# Shaping an antibody against ribosomal protein bS18

The surface covered by this antibody Fv consists of short helical stretches and a connecting loop on bS18, a small ribosomal subunit protein from Bacillus subtilis. It offers exposed backbone, nonpolar side chains and both acidic and basic groups.

Target sequence: AGGRRGGRAKRRKVCYFTSNGITHIDYKDVDLLKKFVSERGKILPRRVTGTNAKYQRKLTAAIKRARQMALLPYVSGE

Starting antibody: VH: QVQLVQSGAEVKKPGSSVKVSCKASGGTFTDYFYHWVRQAPGQGLEWIGRILLSEDEINYNQKFKGRATITADKSTSTAYMELSSLRSEDTAVYYCARKGKSSYTALQYWGQGTLVTVSS VL: QIQLTQSPSSLSASVGDRVTITCSASSSVDFIYWYQQKPGKAPKAWIYYTSRLQSGVPSRFSGSGSGTDYTLTISSLQPEDFATYYCQQNSGGVGTFGGGTKVEIK

In silico complex, binder last:
């Protein structure tokens, strides 16, 4: 379960994609995708990252494709 | 191919307003950020703001908040930038620009520029 | 909002010289863009994501940096490289440009 951290009170949750003008998410852009997976390789949820719903769906698809193409690892412990 | 065509040059008096248009072709108009950037004679580039219609997101350079209004019309694929309370230092070439399609791309497509001259 | 300071504001160099232009941000950014502009023309996208060259940009150009400090380097200056170069950032959705660096022939 995702818990809340007390340190978040001062941070605005801004969608990384729209704020940086990224409307197309390339599965080959591993540096971008790595920002949105945990240390264990899980896709980070919207409430943690501030990603809007549209871009979360695009991001998820890109990460899954990157896993299939061996550019990103699957979740560790599986 | 992507093309951005801007409205023609304008001469304005101080205190008035100007509205510059930018008609886009090529690609899905609502899915890209359209940026406004100006350049005074002999000076550098100055970012004014941007709009993404599909997300209703508009952002402004703090310097222009209260004077600049950026809008867009989906039916005509046209973005607009209106600057009010004009001063002589607002004399500049005004550009619209669109980001490229791929992640992290820069402002790849630029309109031809619109010269706005503010003089008494 | 984040200010970008370019240095130098202008420079004179000879064909074949190595040229380095710096861009310093007032606070940390994730990446920057570079644009080339020639007189009377709109700017051209040149480098994106700090170090990736736009299509058609010669390999003598490179970009590097992180945090607050970024550079554009031309390894061997050519006649067509005389132009003004601008850095740009868009962190948090609010963009700013550096003041520009004019590269002139000596």
């Amino acid at each position: 379960a995702g818990g809340r951290r007390g340190g978040r009170a001062k941070r605005r949750k801004v969608c990384y994609f729209t704020s940086n003008g990224i409307t197309h998410i390339d599965y080959k852009d591993v540096d971008l995708l790595k920002k949105f997976v945990s240390e264990r390789g899980k896709i980070l949820p919207r409430r943690v990252t501030g990603t809007n719903a549209k871009y979360q769906r695009k991001l998820t698809a890109a990460i899954k494709r990157a896993r299939q193409m061996a550019l990103l690892p699957y979740v560790s412990g599986e | 191919q992507v093309q951005l065509v801007q409205s023609g040059a304008e001469v304005k008096k101080p205190g008035s307003s100007v509205k510059v248009s930018c008609k886009a072709s090529g690609g899905t108009f609502t899915d890209y950020f359209y940026h406004w950037v100006r350049q005074a004679p002999g000076q550098g580039l100055e970012w004014i703001g941007r709009i993404l219609l599909s997300e209703d997101e508009i952002n402004y350079n703090q310097k222009f908040k209260g004077r600049a209004t950026i809008t867009a019309d989906k039916s005509t694929s046209t973005a607009y930038m209106e600057l009010s309370s004009l001063r002589s230092e607002d004399t500049a070439v005004y550009y619209c620009a669109r980001k490229g399609k791929s992640s992290y791309t820069a402002l790849q497509y630029w309109g031809q520029g619109t010269l706005v001259t503010v003089s008494s | 909002q984040i200010q970008l300071t370019q240095s130098p504001s202008s420079l004179s160099a000879s064909v074949g010289d190595r040229v380095t232009i710096t861009c310093s941000a007032s606070s940390s950014v994730d990446f920057i863009y570079w644009y080339q502009q020639k007189p009377g023309k709109a700017p051209k996208a040149w480098i994106y994501y700090t170090s990736r060259l736009q299509s058609g940009v010669p390999s003598r150009f490179s970009g590097s940096g992180s945090g607050t400090d970024y550079t554009l380097t031309i390894s061997s200056l050519q006649p067509e490289d005389f132009a003004t170069y601008y850095c740009q950032q868009n962190s948090g959705g609010v963009g700013t440009f550096g003041g520009g660096t004019k590269v002139e022939i000596k």

Numbering is sequential along each chain, and antibody residues are labelled heavy or light. Every structure, gain, loss and tie described here is a computational estimate rather than a measurement. Each variant is compared with the baseline, the best design up to that point.

## Light CDR3 and the helix around target S19

The first swap, light G93→Y, replaces a glycine that makes a backbone hydrogen bond with target S19. For this variant, the predicted strength of binding grows, and it becomes the baseline. Tyrosine keeps the bond and lies against target V14, T18 and S19, probably burying surface that glycine leaves exposed.

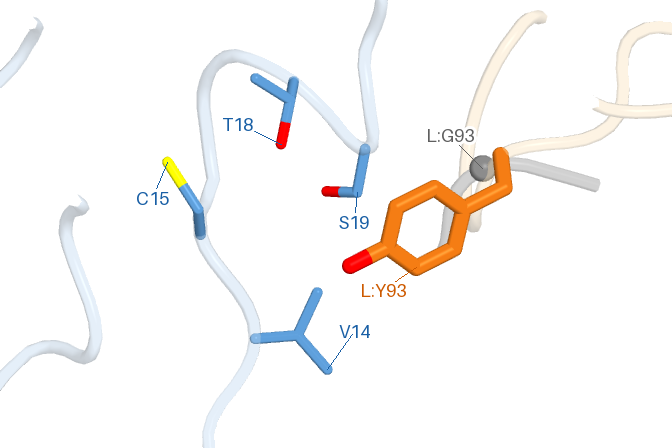
Light G93→Y, with the old residue gray, the new one orange, and target V14, T18 and S19 blue. Each close-up shows one of several predicted models, with close polar atoms joined by dashes; a bond that most other predictions lack is treated as absent in the text.

Light Y93→N puts a small amide in place of the ring covering that patch. Predicted affinity goes down, so tyrosine stays. Asparagine touches only target S19, suggesting that broad coverage matters.

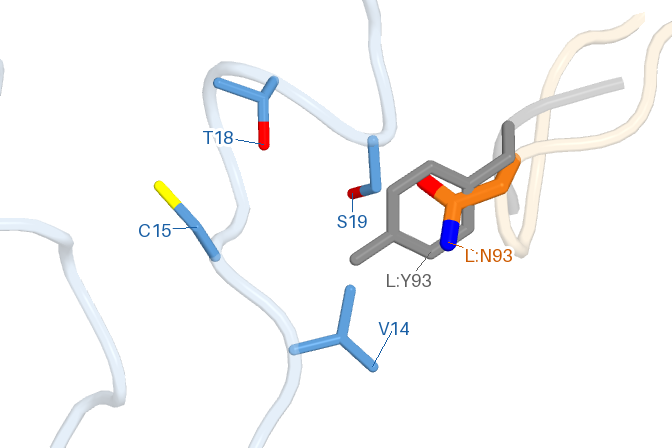
Light Y93→N beside target V14, T18 and S19.

## The central target loop and its flanks

Heavy Y32→Q, in CDR1, replaces a ring that contacts and hydrogen-bonds to target H24. Once the swap is made, the modelled interaction is roughly preserved, and the baseline stands. Glutamine bonds to target T23 instead, perhaps an even trade.

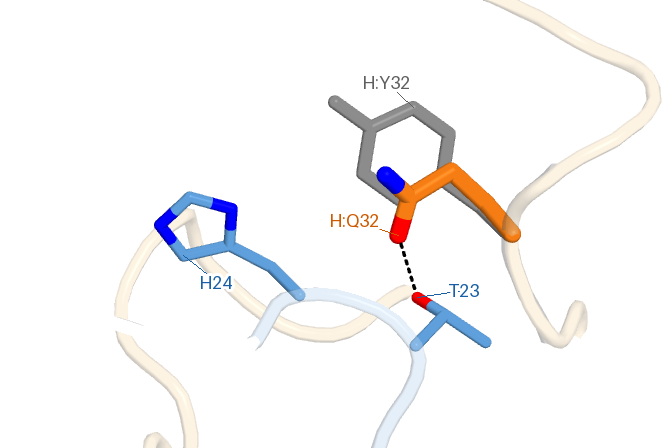
Heavy Y32→Q near target T23 and H24.

Heavy Y104→T comes with light D30→N. The CDR3 tyrosine bonds to target Y16 and rests on I22 and L32, while the CDR1 aspartate bonds to target Y16 and pairs with K35. The antibody ends up with worse predicted binding, and both swaps are dropped. Threonine only grazes the target, and asparagine touches target Y16 without the salt bridge. Either loss could be responsible.

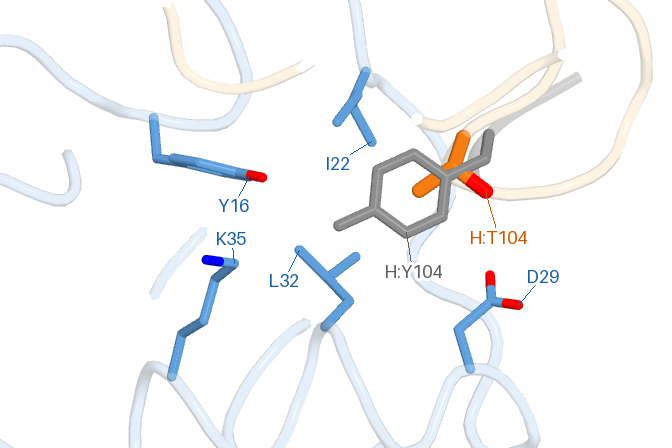
Heavy Y104→T among target Y16, I22, D29 and L32.

Heavy E55→N neutralizes a CDR2 glutamate that bonds to target N52 and leans on Y55. The computed strength of binding persists, and glutamate is retained. Asparagine hydrogen-bonds to target K54, which may compensate for the lost contacts.

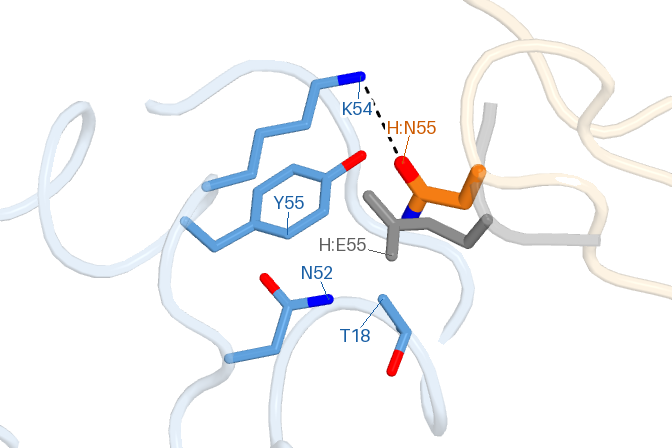
Heavy E55→N near target N52, K54 and Y55.

Heavy K99→P and Y104→T replace a lysine bonded to the backbone of target G21 and the ring contacting target Y16, I22 and L32. Predicted affinity stays about the same, leaving the baseline unchanged. Proline brushes target G21 and threonine meets I22. New contacts from heavy S103 along the target loop may offset the losses.

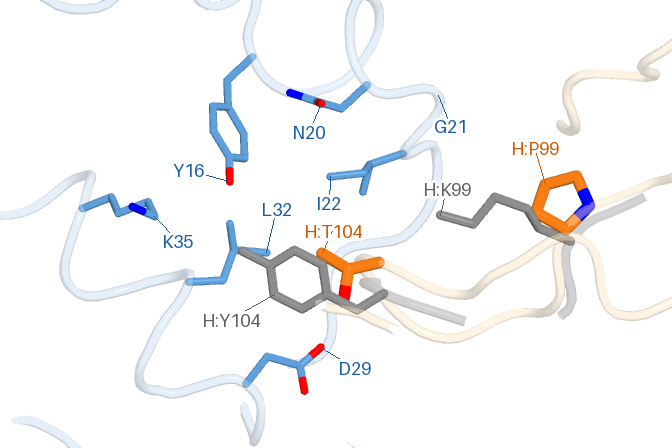
Heavy K99→P and Y104→T with target Y16, G21, I22 and L32.

Heavy E55→D shortens the acid beside target N52 and Y55, while heavy S103→Y replaces a serine bonded to target D29 and the backbone of H24 and D26. Once both are made, the predicted interaction is undermined, and neither is kept. No reliable bound arrangement emerges, so crowding by the new ring is only a guess.

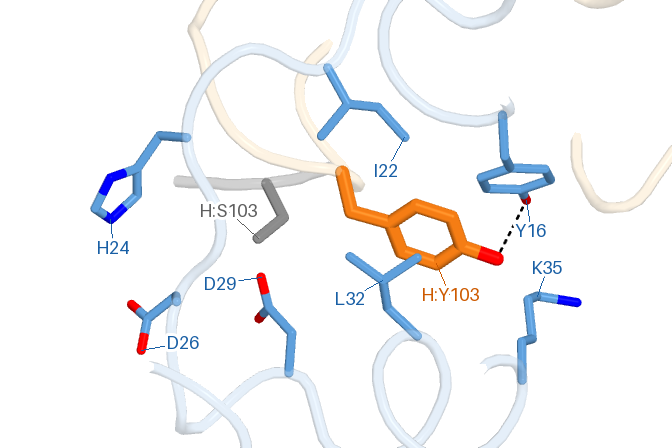
Heavy S103→Y with target H24, D26 and D29.

Heavy Y104→M and light Y49→K exchange the ring at target Y16, I22 and L32 and a CDR2 ring against target D31. The antibody is predicted to bind worse, so both tyrosines remain. Methionine preserves the packing but loses the hydrogen bond. Lysine pairs with target D29 as light R52 loses that partner, so the added charge may bring little net benefit.

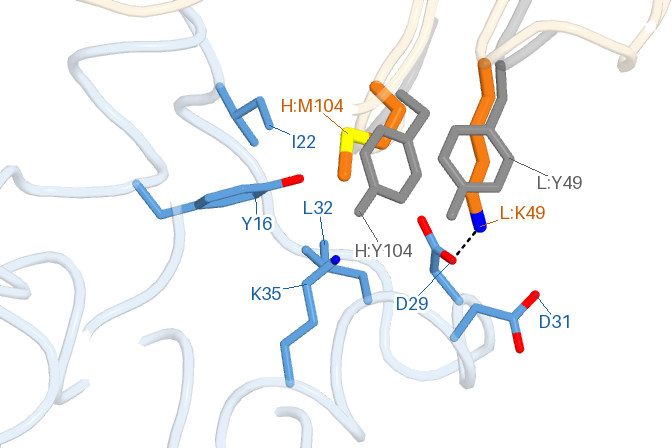
Heavy Y104→M and light Y49→K near target Y16, I22, D29, D31 and L32.

Light R52→H replaces a CDR2 arginine that forms salt bridges with target D29 and D31. Modelled binding strength holds about level, and the baseline stands. Histidine finds no lasting contact, suggesting that these bridges barely repay the cost of shedding water.

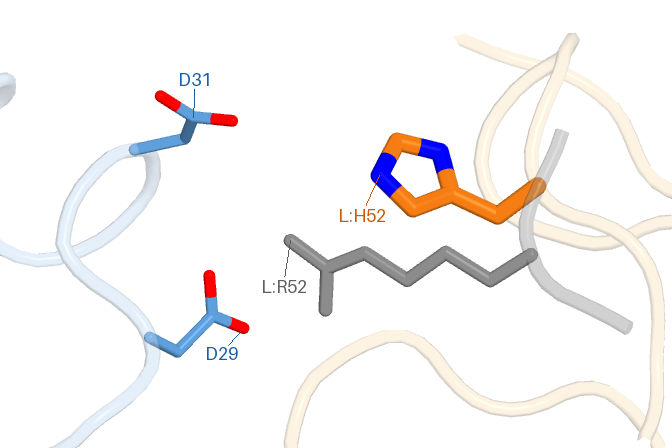
Light R52→H beside target D29 and D31.

Heavy E55→D, beside target N52 and Y55, now accompanies light I32→V, at a CDR1 position without stable target contact. Predicted affinity goes up, and both swaps enter the baseline. Aspartate forms a salt bridge with target K54 and a hydrogen bond with Y55. The shorter acid may fit better, although valine, still out of steady contact, could help indirectly.

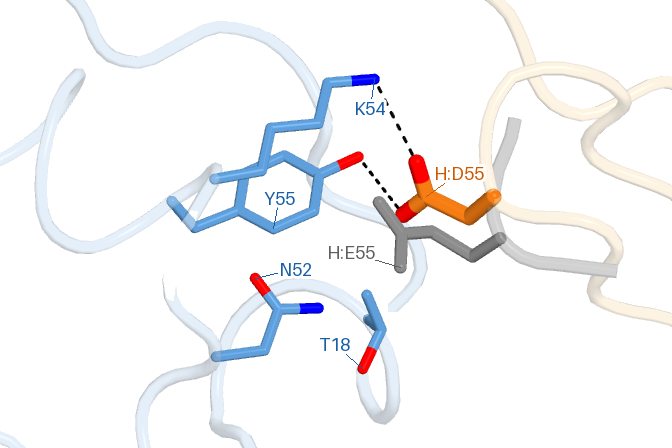
Heavy E55→D near target N52, K54 and Y55.

## Heavy CDR2 and CDR3

Heavy L53→P and K99→P replace a leucine with no lasting target contact and the lysine bonded to target G21. With these swaps, the computed interaction is about preserved, and neither is adopted. Neither proline engages the target steadily, so the lysine's bond appears dispensable.

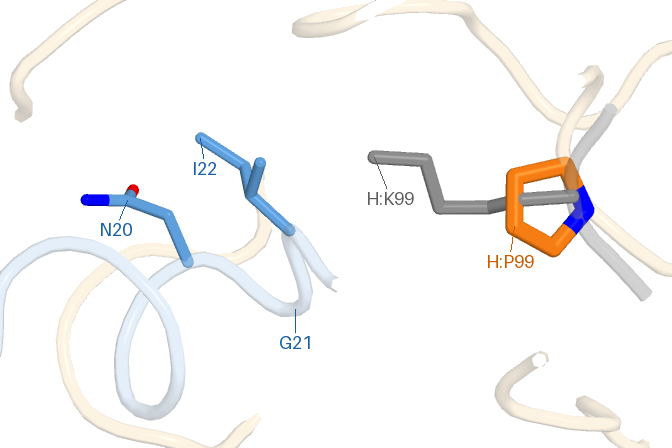
Heavy K99→P beside target N20, G21 and I22.

Heavy D55→E lengthens the acid held by target K54 and Y55, and heavy Y104→T removes the ring at target Y16, I22 and L32. The antibody ends up binding worse in the prediction, and the baseline holds. Glutamate keeps the salt bridge but loses the bond to target Y55, while threonine contacts only target L32. Both changes plausibly contribute.

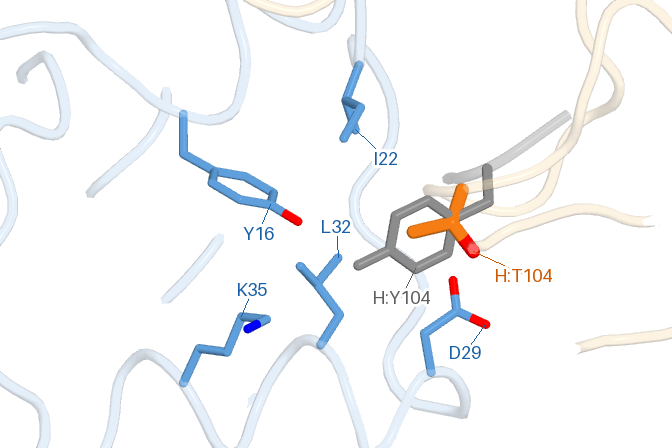
Heavy Y104→T with target Y16, I22 and L32.

Heavy S102→H and S103→L enlarge neighbouring serines. The first skims target H24 and D26, and the second bonds to their backbone and to target D29. Predicted binding strength shrinks sharply, so the serines stay. The complex cannot be modelled with confidence, but this stretch may lie too close to the target to accept bulk.

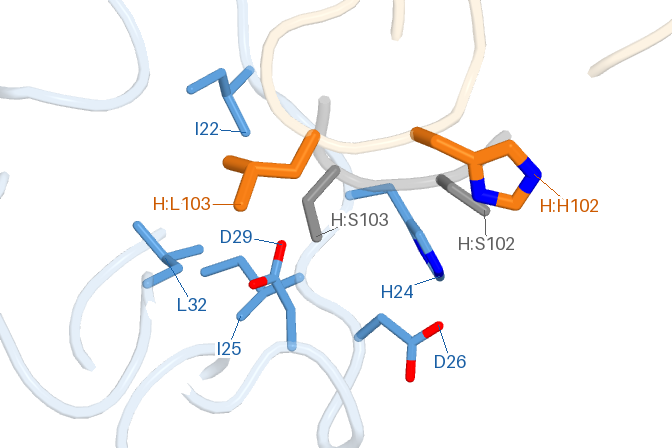
Heavy S102→H and S103→L near target H24, D26 and D29.

Heavy K99→P, at the contact with target G21, is next paired with heavy T105→S, whose threonine has no steady target partner. Predicted affinity rises, and this variant becomes the baseline. Neither new residue holds the target, though light N90 now meets target N20. The contacts do not clearly explain the gain, which may reflect how the pair shapes heavy CDR3.

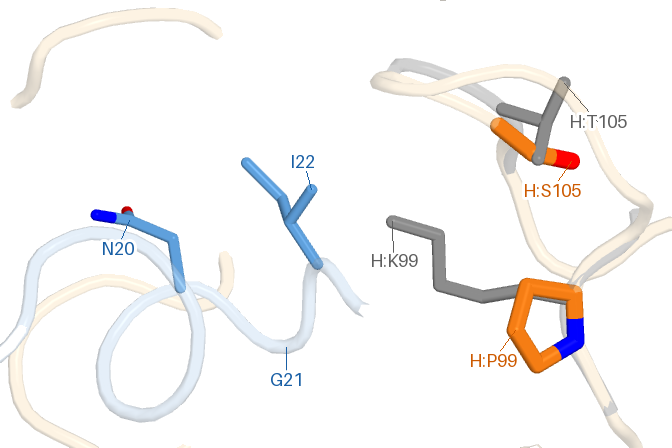
Heavy K99→P and T105→S with target N20, G21 and I22.

## Light CDR3 and the heavy-chain periphery

Light Y93→G removes the ring lying on target V14, T18 and S19. Once it is gone, the modelled interaction is severely undermined, so tyrosine is retained. Glycine still makes the backbone bond to target S19, which points to side-chain packing as the tyrosine's contribution.

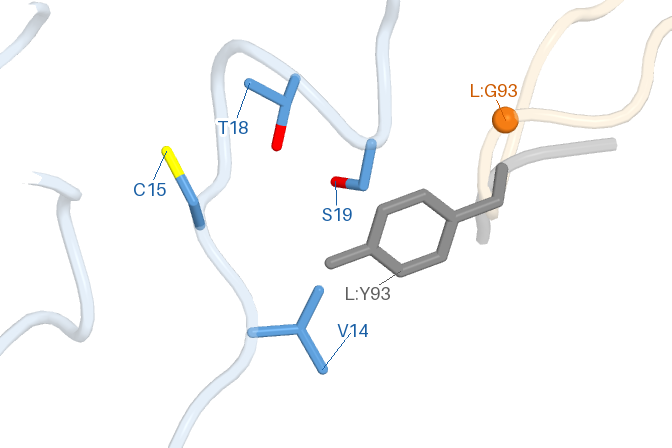
Light Y93→G beside target V14, T18 and S19.

Heavy S54→D replaces a serine bonded to target K54, while light Y93→N replaces the ring over target V14, T18 and S19. This antibody is expected to bind worse and is set aside. Aspartate gains a salt bridge with target K54, but asparagine contacts only target S19. The lost packing probably outweighs any electrostatic gain.

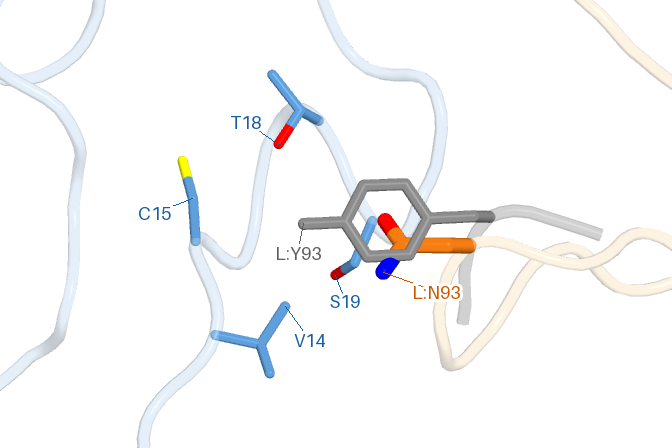
Light Y93→N near target V14, T18 and S19.

Heavy K101→D reverses the charge of a lysine that grazes target H24, and light Y93→N again replaces the ring on the target V14 patch. Computed binding strength shrinks greatly, and neither swap is kept. Aspartate still grazes target H24, and asparagine holds only target S19. Lost packing likely contributes, and the new acid may be unwelcome near the target's aspartates, though no contact shows this.

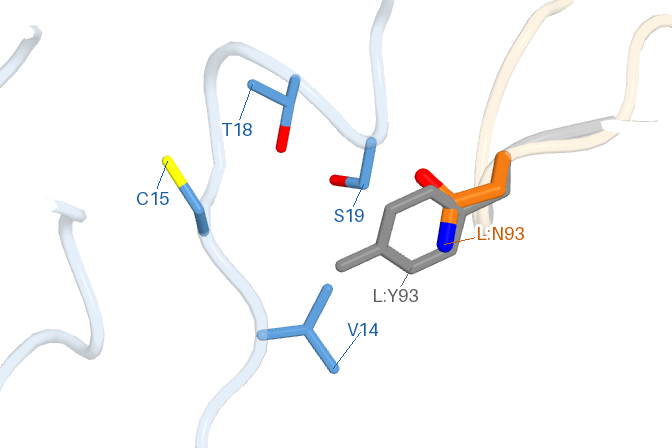
Light Y93→N with target V14, C15, T18 and S19.

Light S91→N enlarges a serine in faint contact with target S19 and N20. Predicted affinity goes down, and serine stays. Asparagine touches the same residues just as lightly, but light D30 loses its bonds to target Y16 and K35, suggesting an indirect disturbance.

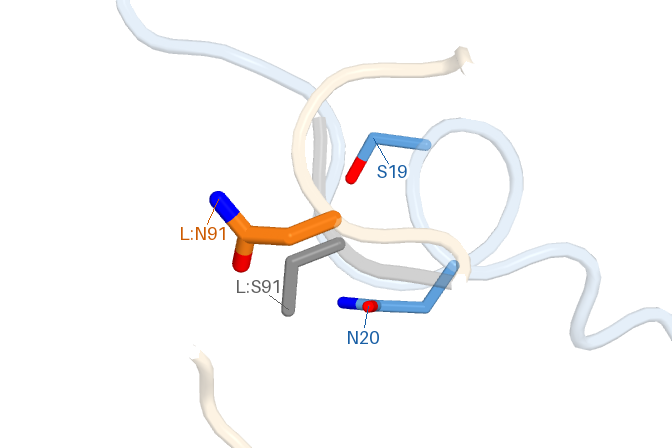
Light S91→N beside target S19 and N20.

## The assembled interface

The best design is the baseline established by heavy K99→P and T105→S, which also carries heavy E55→D, light I32→V and light G93→Y. Its predicted binding is far better than that of the starting antibody, and its interface is modelled with moderate confidence.

Final antibody: VH: QVQLVQSGAEVKKPGSSVKVSCKASGGTFTDYFYHWVRQAPGQGLEWIGRILLSDDEINYNQKFKGRATITADKSTSTAYMELSSLRSEDTAVYYCARPGKSSYSALQYWGQGTLVTVSS VL: QIQLTQSPSSLSASVGDRVTITCSASSSVDFVYWYQQKPGKAPKAWIYYTSRLQSGVPSRFSGSGSGTDYTLTISSLQPEDFATYYCQQNSGYVGTFGGGTKVEIK

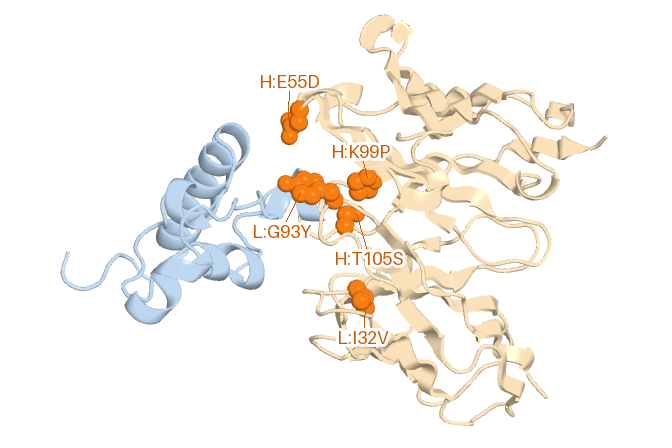
The final complex, with the target pale blue, the antibody pale orange and side chains that differ from the start as orange spheres.

The predictions most clearly favor a broad side chain, here tyrosine, at light 93 to cover target V14, T18 and S19. Evidence from paired swaps supports small polar residues at heavy 102 and 103, beside the target loop's backbone, and tyrosine at heavy 104 to combine packing on target I22 and L32 with a bond to Y16. Short acids at heavy 55 and light 30 appear to suit target K54 and K35, respectively. Proline at heavy 99 is favored together with serine at heavy 105, though neither is tested alone.

The changes to avoid, according to the predictions, are shrinking light 93, enlarging light 91 and adding bulk at heavy 102 and 103. Replacing heavy Y104 is also risky. Salt bridges alone are a poor guide, since those of light R52 can be lost at little predicted cost, whereas every variant that gives up the packing of light Y93 fares worse.